The target is an AraC/XylS-type domain from a bacterial protein. Domains of this family are helix-turn-helix modules, best known for binding DNA and regulating genes. The binder is a minibinder, a single 80-residue chain made mostly of helices. Nothing described here was made or tested in a lab: the structures and the binding outcomes alike are computed predictions.

Target sequence: MSIQLKQLGFELLDDTRKQQIEKIKSVVIEHVHYSTDKKFPFAEIISKALHKEYSQLSKLFSETEGVTIEHYVIIQKIEKAKELLAYNEMNLNEISFKLGYSSVAHLSTQFKKVTGFTPSQFKAQGIHLRKSISDL

Starting binder sequence: SSRLEELARAVKEGARRALFIGDVKIIAKEIKERFRGESKEWWISALKFLAEFLRTDKELTLLERYYFHKILKHLAELVQ

Predicted starting complex, target first:
Amino acid sequence: MSIQLKQLGFELLDDTRKQQIEKIKSVVIEHVHYSTDKKFPFAEIISKALHKEYSQLSKLFSETEGVTIEHYVIIQKIEKAKELLAYNEMNLNEISFKLGYSSVAHLSTQFKKVTGFTPSQFKAQGIHLRKSISDL
Amino acid sequence: SSRLEELARAVKEGARRALFIGDVKIIAKEIKERFRGESKEWWISALKFLAEFLRTDKELTLLERYYFHKILKHLAELVQ
């Protein structure tokens, strides 16, 4: 990455900061996509995993990724919800429970806020996309 | 409209049509190819323009903004 791209905020991170960002993402992805534990005190977990104050990690993450860690967690939950809807493996009650939402209404409201689609609208889109991919 | 405005619309449309995070890398490659022939210096200016476009945009959802940002990161990598 050139010096000119650094001026844009699209900088190449040094190895240490790159490793910190990837570790934060790994912690979030592991919990949201693979953990059965519905409690996710991510600030505490991330701070312990990287042996650094959360505020420092949060600042680095938002400057690098363009979203807060809090928003990244939401994004990862919604990405997982999209996956589960697209594969038609779970109903909305099961998805909301799996992802730690208080209700289907809570999941549906956040899903629409984040994606611009309701879960039902997205599911229709996902079915169409799968058919298009298989035709290729 | 200008070439830079055409690019911003293409990235915004790409961010909106992406269904999954995996789509954004493919979209970035398609955009880079659509604008092939532009110099590295043009692309550095273009990335500045796109970053400002995203910062001031009020229409994109949280996920679309994240996808736009990721498209920009992939474009920056391709410019190298």

The site is a largely helical patch of the target. At one end sit Met1, Gln4, Leu5, Leu8 and Phe10. In the middle come Thr64 to Val67 and the greasy stretch around His71, Tyr72 and Ile75. At the other end, charged Glu79 and Lys82 lie near Val114, Phe117, Phe122 and Leu129. The binder meets this patch with its first, third and fourth helices and the loop after helix 1. Each variant below was compared with the reference, meaning the best design so far, which at first was the starting binder.

## Variant 1: F20R with Y67Q

The variant carrying F20R and Y67Q was built from the reference. Toward the target, it was predicted to be a far weaker binder, so the reference stayed as it was. In the reference, the binder's Phe20, on helix 1, packed against the target's Lys82, Phe122 and Leu129. Its Tyr67, on helix 4, hydrogen-bonded to Glu79 and Lys82. The variant's modelled pose was too uncertain to read new contacts from. One likely factor is that arginine put a positive charge where an aromatic ring had met greasy residues and a lysine, but the two mutations came together and the blame can't be divided.

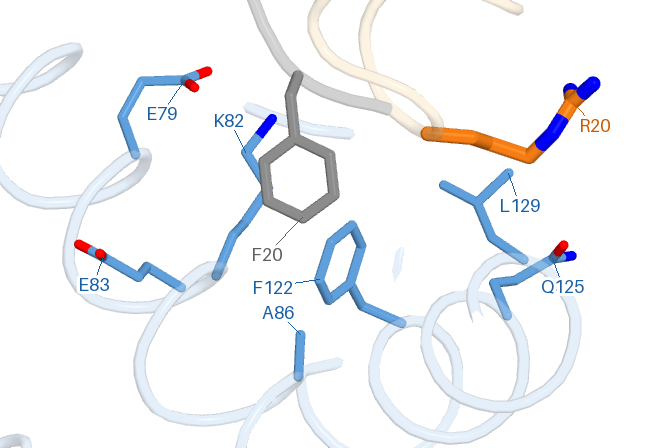
F20R laid onto the earlier design's pose, with the old side chain in gray, the new one in orange and target residues including Lys82, Phe122 and Leu129 in blue. Throughout, dashed lines are the polar contacts of just the one model drawn; a bond that most other predictions lack is treated as absent in the text.

## Variant 2: Y67K

The Y67K variant, modelled in complex with the target, was seemingly a weaker binder, and the mutation was dropped. This one tested position 67 alone. The binder's Tyr67 had been hydrogen-bonding to the target's Glu79 and Lys82, and again the new pose was too unsure to show what lysine did instead. Lysine, like the glutamine tried before it, lacks tyrosine's aromatic ring and hydroxyl, and losing that combination may be what hurt.

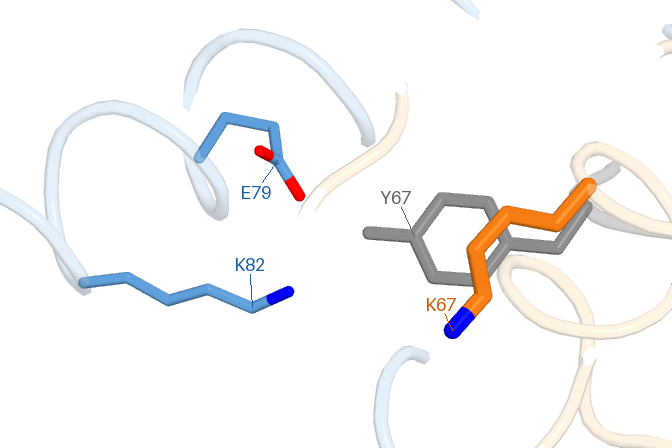
Y67K on helix 4 of the binder, beside the target's Glu79 and Lys82.

## Variant 3: G22A with K48R

Were the binder to take on G22A and K48R, the predicted result would be a large improvement in binding. Both mutations were carried forward into a new reference. The direct contacts don't explain the size of the gain. Residue 22, in the loop after helix 1, had no steady contact with the target before or after. Residue 48, on helix 3, packed on the target's Leu8 as lysine and still did as arginine. The shifts came elsewhere: the binder's Phe20 left Lys82 and settled on Phe117 and Gln125, and Ile21 reached Ile133. Other contacts faded, including Tyr67's hydrogen bond to Lys82. Alanine is less flexible than glycine, so a steadier loop is possible, but this variant can't separate the two mutations.

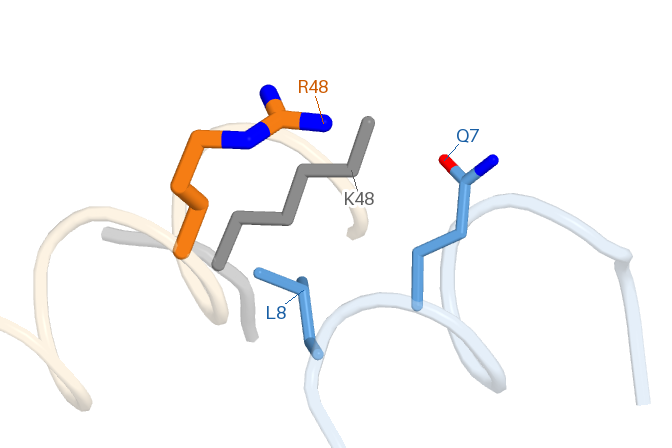
K48R on helix 3 of the binder, beside the target's Gln7 and Leu8.

## Variant 4: Y66A

So here's the deal with the Y66A variant: it was predicted to bind the target worse, and the reference was kept. Tyr66 sits on the binder's helix 4, where its ring packed on the target's Val67, Tyr72 and Ile75. Alanine kept only a marginal touch on Ile75. The simplest inference is lost size: a methyl group is too small to fill the space the ring had occupied.

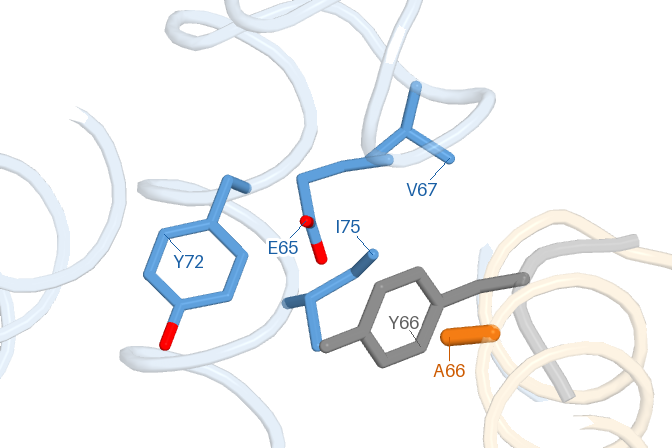
Y66A on helix 4 of the binder, with the target's Glu65, Val67, Tyr72 and Ile75.

## Variant 5: L72M with K73I

Our model suggests that L72M and K73I together did not noticeably affect recognition of the target, and neither was kept. Both residues sit on helix 4. Leu72 packed on the target's Phe10, and so did methionine. Lys73 had hydrogen-bonded to the backbone of Thr64 and formed a salt bridge with Glu65; isoleucine gave up both and packed on Phe10 instead. Perhaps the new greasy contact made up for the lost polar ones, though with paired mutations one effect could also mask another.

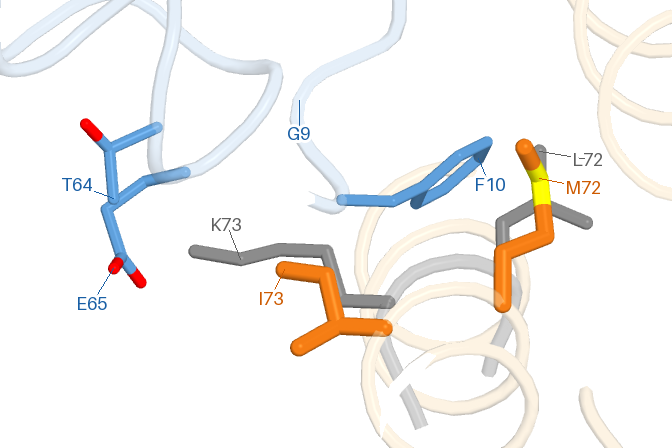
L72M and K73I on helix 4 of the binder, around the target's Gly9, Phe10, Thr64 and Glu65.

## Variant 6: L54R

I'd call L54R a predicted winner for binding the target, by a plain margin, and it joined the reference. Leu54, on helix 3, had no steady contact with the target. Arginine in its place packed on Gly66 and hydrogen-bonded to that residue's backbone. The binder's Ile21 also picked up Leu129. Arginine is longer than leucine and polar at its tip, which probably let it reach and bond where leucine could not.

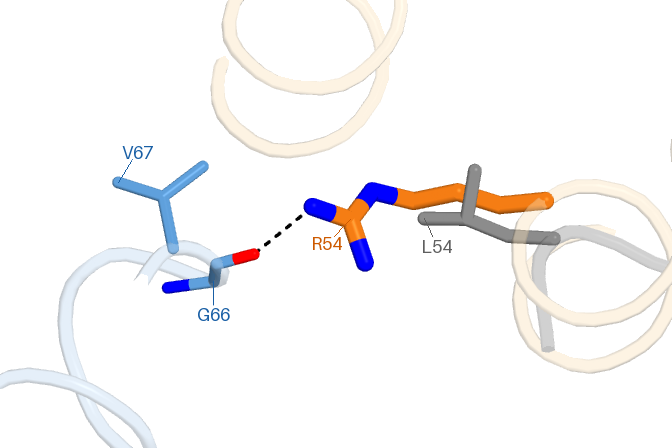
L54R on helix 3 of the binder, reaching toward the target's Gly66 and Val67.

## Variant 7: L72V

The L72V variant was built from the updated reference. Toward the target, it was predicted to be neither stronger nor weaker, so leucine stayed. Valine, one carbon shorter, still packed on the target's Phe10 from helix 4. Away from the mutation, the binder's Ile21 lost its contact with Leu129. As with methionine earlier, the likely point is that Phe10 accepts greasy side chains of several shapes.

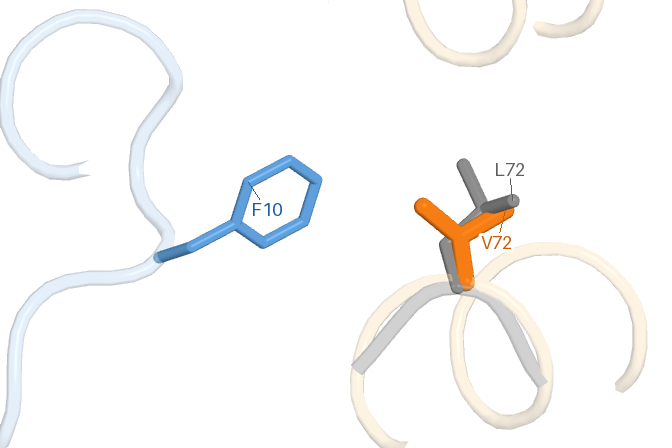
L72V on helix 4 of the binder, against the target's Phe10.

## Variant 8: Y66M

The Y66M variant, modelled in complex with the target, was seemingly a far weaker binder, and the mutation was rejected. Methionine on helix 4 still packed on the target's Val67 and Ile75 but lost Tyr72. Gln80, near the binder's end, gained a contact with Leu5. Methionine is greasy and fairly long, so the missing aromatic ring is a reasonable suspect, and alanine had lacked it too. Still, one lost contact seems little to account for so large a predicted drop.

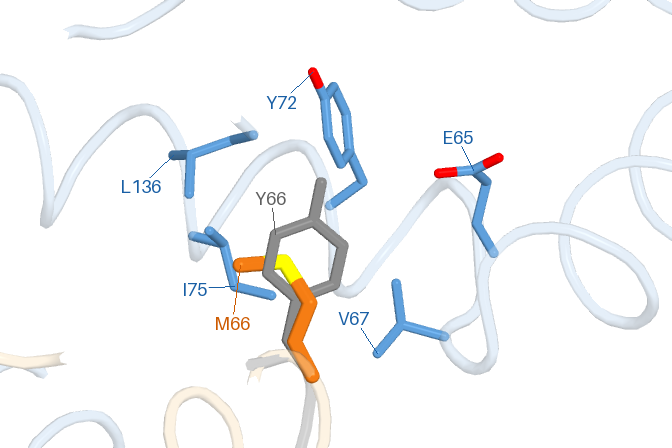
Y66M on helix 4 of the binder, among target residues including Val67, Tyr72 and Ile75.

## Variant 9: L19I with I21N

Were the binder to take on L19I and I21N, the predicted result would be no real change in binding. The reference went on without them. At position 19, the backbone hydrogen bond to the target's Lys82 survived, as a change of side chain might well allow, while packing on Phe117 was lost. At position 21, in the loop, isoleucine had packed on Leu129 and Ile133; asparagine made only a faint contact with Lys82. The contacts alone would have suggested some cost, and they don't explain why none was predicted.

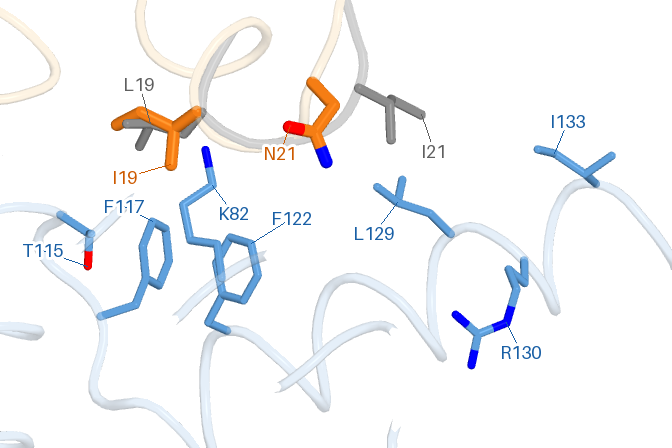
L19I and I21N at the end of the binder's helix 1 and the following loop, near target residues including Lys82, Phe117, Leu129 and Ile133.

## Variant 10: L62W

So here's the deal with the L62W variant: it was predicted to bind the target much worse, and leucine was kept. Leu62, at the start of helix 4, packed on the target's His71, Ile74, Ile75 and Val114. Tryptophan held on to most of these, swapped Ile75 for Lys113, and even gained a backbone-to-backbone hydrogen bond with Val114. But the binder's Arg54 lost its packing on Gly66, and Ile21 lost Leu129. Tryptophan is much bulkier than leucine, so it may have fitted only by disturbing its surroundings.

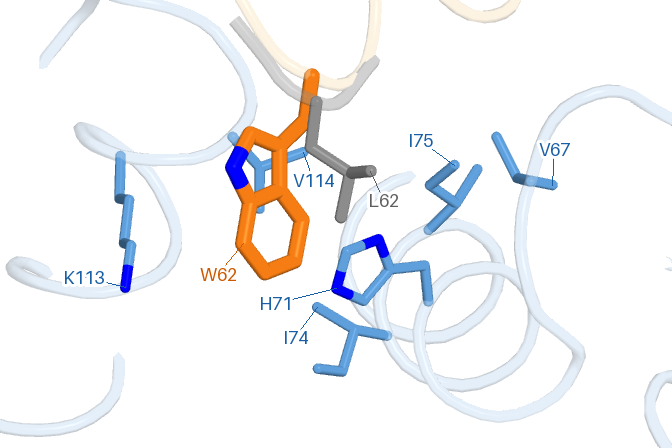
L62W on helix 4 of the binder, with target residues including His71, Ile74, Ile75 and Val114.

## Variant 11: L62R

Our model suggests that L62R strongly hinders recognition of the target, and the reference didn't change. Of leucine's four packing partners, arginine kept only His71, losing Ile74, Ile75 and Val114. Two more distant contacts went as well: the binder's Ile21 with Leu129, and Leu47 with Leu5. A charged side chain is a poor match for a greasy pocket, which is probably the main trouble here.

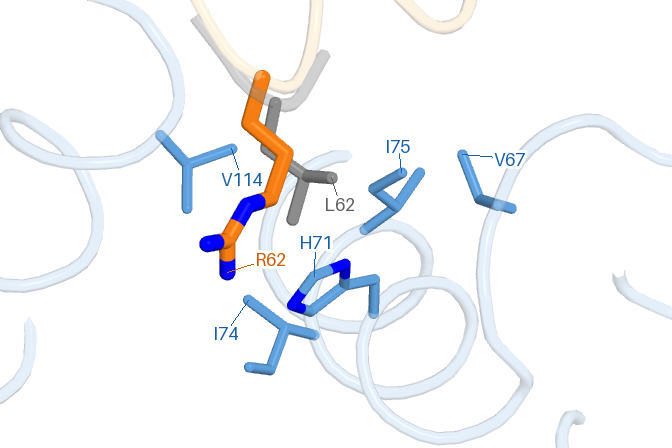
L62R on helix 4 of the binder, with target residues including His71, Ile74, Ile75 and Val114.

## Variant 12: R48A

I'd call R48A neutral for binding the target, as predicted, and it was not carried forward. In the reference, the binder's Arg48, on helix 3, hydrogen-bonded to the target's Gln4 and packed on Gln4 and Leu8. Alanine made no steady contact at all. That the prediction hardly moved suggests these contacts, though visible in the model, contributed little.

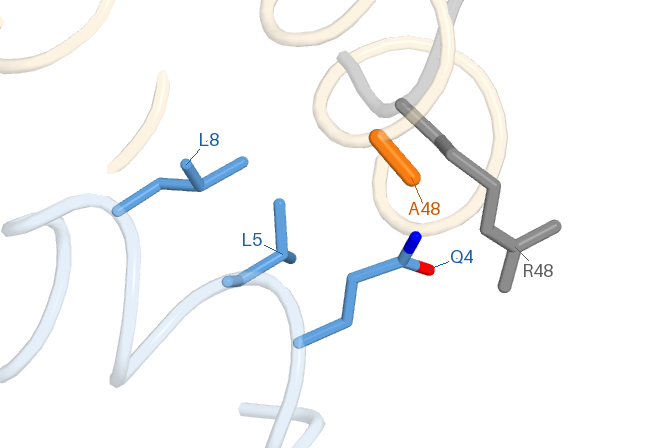
R48A on helix 3 of the binder, facing the target's Gln4, Leu5 and Leu8.

## Variant 13: R48V

The R48V variant was built from the same reference. Toward the target, it was predicted to be neither stronger nor weaker, and arginine remained. Valine dropped the hydrogen bond to Gln4 but still packed on Gln4 and Leu8. Nearby on the binder, Ala51 gained Leu8 while Ile44 lost Gln4. Small, greasy or charged, the side chain here seemed to matter little.

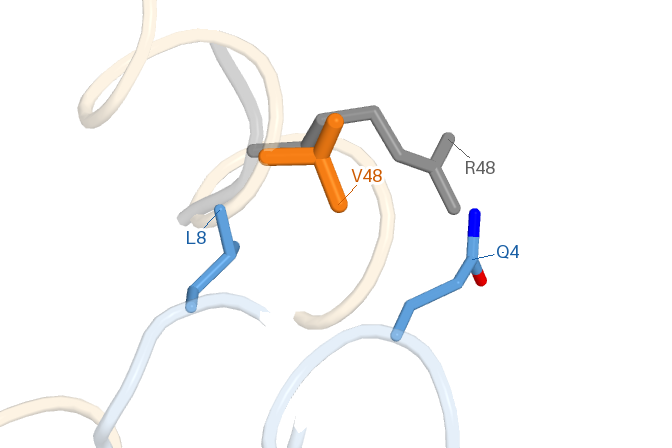
R48V on helix 3 of the binder, beside the target's Gln4 and Leu8.

## Variant 14: I21W

The I21W variant, modelled in complex with the target, was seemingly a stronger binder, by a plain margin, and the mutation entered the reference. Ile21, in the loop after helix 1, had packed on the target's Leu129 and Ile133. Tryptophan turned to a different set: Lys82, Ala86 and Phe122. Farther off, the binder's Leu47 moved from Leu5 to Phe10, and Gln80 from Met1 to Leu5. Tryptophan's large aromatic surface probably suits this mix of greasy residues and the lysine.

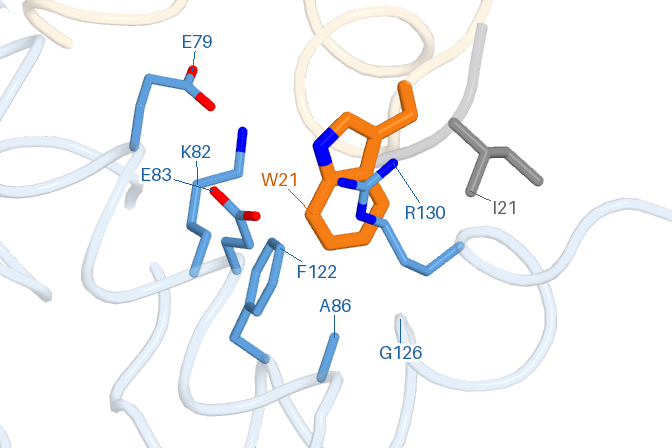
I21W in the loop after the binder's helix 1, near target residues including Lys82, Ala86 and Phe122.

## Variant 15: L19I

Were the binder to take on L19I, the predicted result would be essentially no change in binding, so leucine stayed. This time the mutation stood alone. The backbone hydrogen bond to the target's Lys82 held, and the side chain exchanged Thr115 and Phe117 for Phe122. The binder's Leu63 gained Thr115, while Gln80 lost Leu5. Leucine and isoleucine are equally greasy and the same size, which fits the even result.

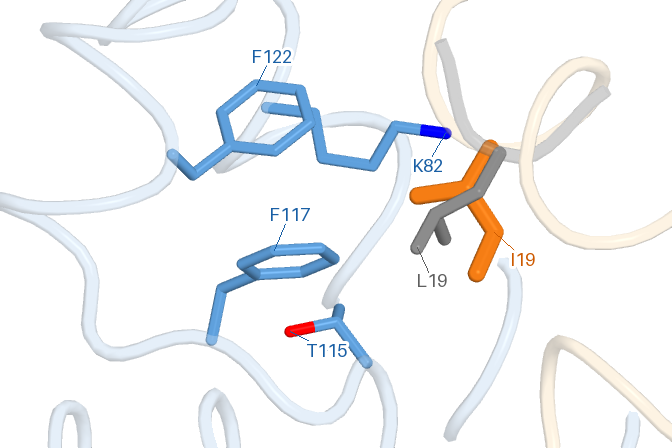
L19I on helix 1 of the binder, with the target's Lys82, Thr115, Phe117 and Phe122.

## Variant 16: K73Q

Our model suggests that K73Q does not noticeably affect recognition of the target, and lysine was retained. Glutamine, on helix 4, still packed on Phe10 and hydrogen-bonded to the backbone of Thr64. Being uncharged, it lost the salt bridge with the target's Glu65. The binder's neighboring Lys70 formed one with Glu65 instead, which may have covered the loss.

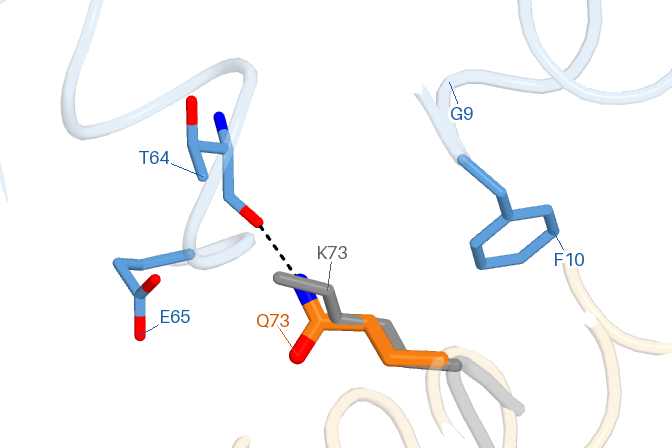
K73Q on helix 4 of the binder, around the target's Gly9, Phe10, Thr64 and Glu65.

## The best design, and what this target wants

The overall best was the I21W variant, which carries G22A, K48R, L54R and I21W. It was predicted to bind far better than the starting design.

Final binder sequence: SSRLEELARAVKEGARRALFWADVKIIAKEIKERFRGESKEWWISALRFLAEFRRTDKELTLLERYYFHKILKHLAELVQ

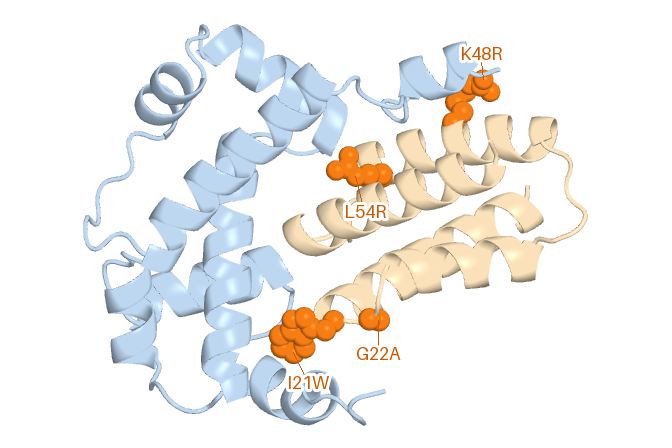
The whole final complex, with the target in pale blue, the binder in pale orange and the side chains that differ from the start as orange spheres.

The predictions favor a binder that keeps its helix 4 core intact. Position 62 wants a mid-sized greasy side chain against His71, Ile75 and Val114; bulky tryptophan and charged arginine both cost a great deal. Position 66 wants tyrosine's ring against Val67, Tyr72 and Ile75, since neither alanine nor methionine could stand in. Position 67 also favors tyrosine, near Glu79, over lysine.

Around helix 1, an aromatic residue at position 20 looks well placed against Phe117, Phe122 and Leu129. The evidence is softer, because arginine there was tried only alongside Y67Q. At position 21, tryptophan over Lys82, Ala86 and Phe122 was favored over isoleucine. On helix 3, arginine at position 54 was favored for reaching the backbone of Gly66.

Other positions are forgiving. Position 19 took isoleucine, position 72 took valine, and position 73 took glutamine, all with little predicted change. Position 48 tolerated alanine and valine, which hints that G22A may have mattered more in the pair that brought in K48R, though G22A was never tried alone.

What to avoid, then, is charge or excess bulk in the pocket around Ile75 and Val114, and the loss of the tyrosines beside it. A contact count is no safe guide either: some variants lost contacts at no predicted cost, while L62W kept most of its own and still fell far behind.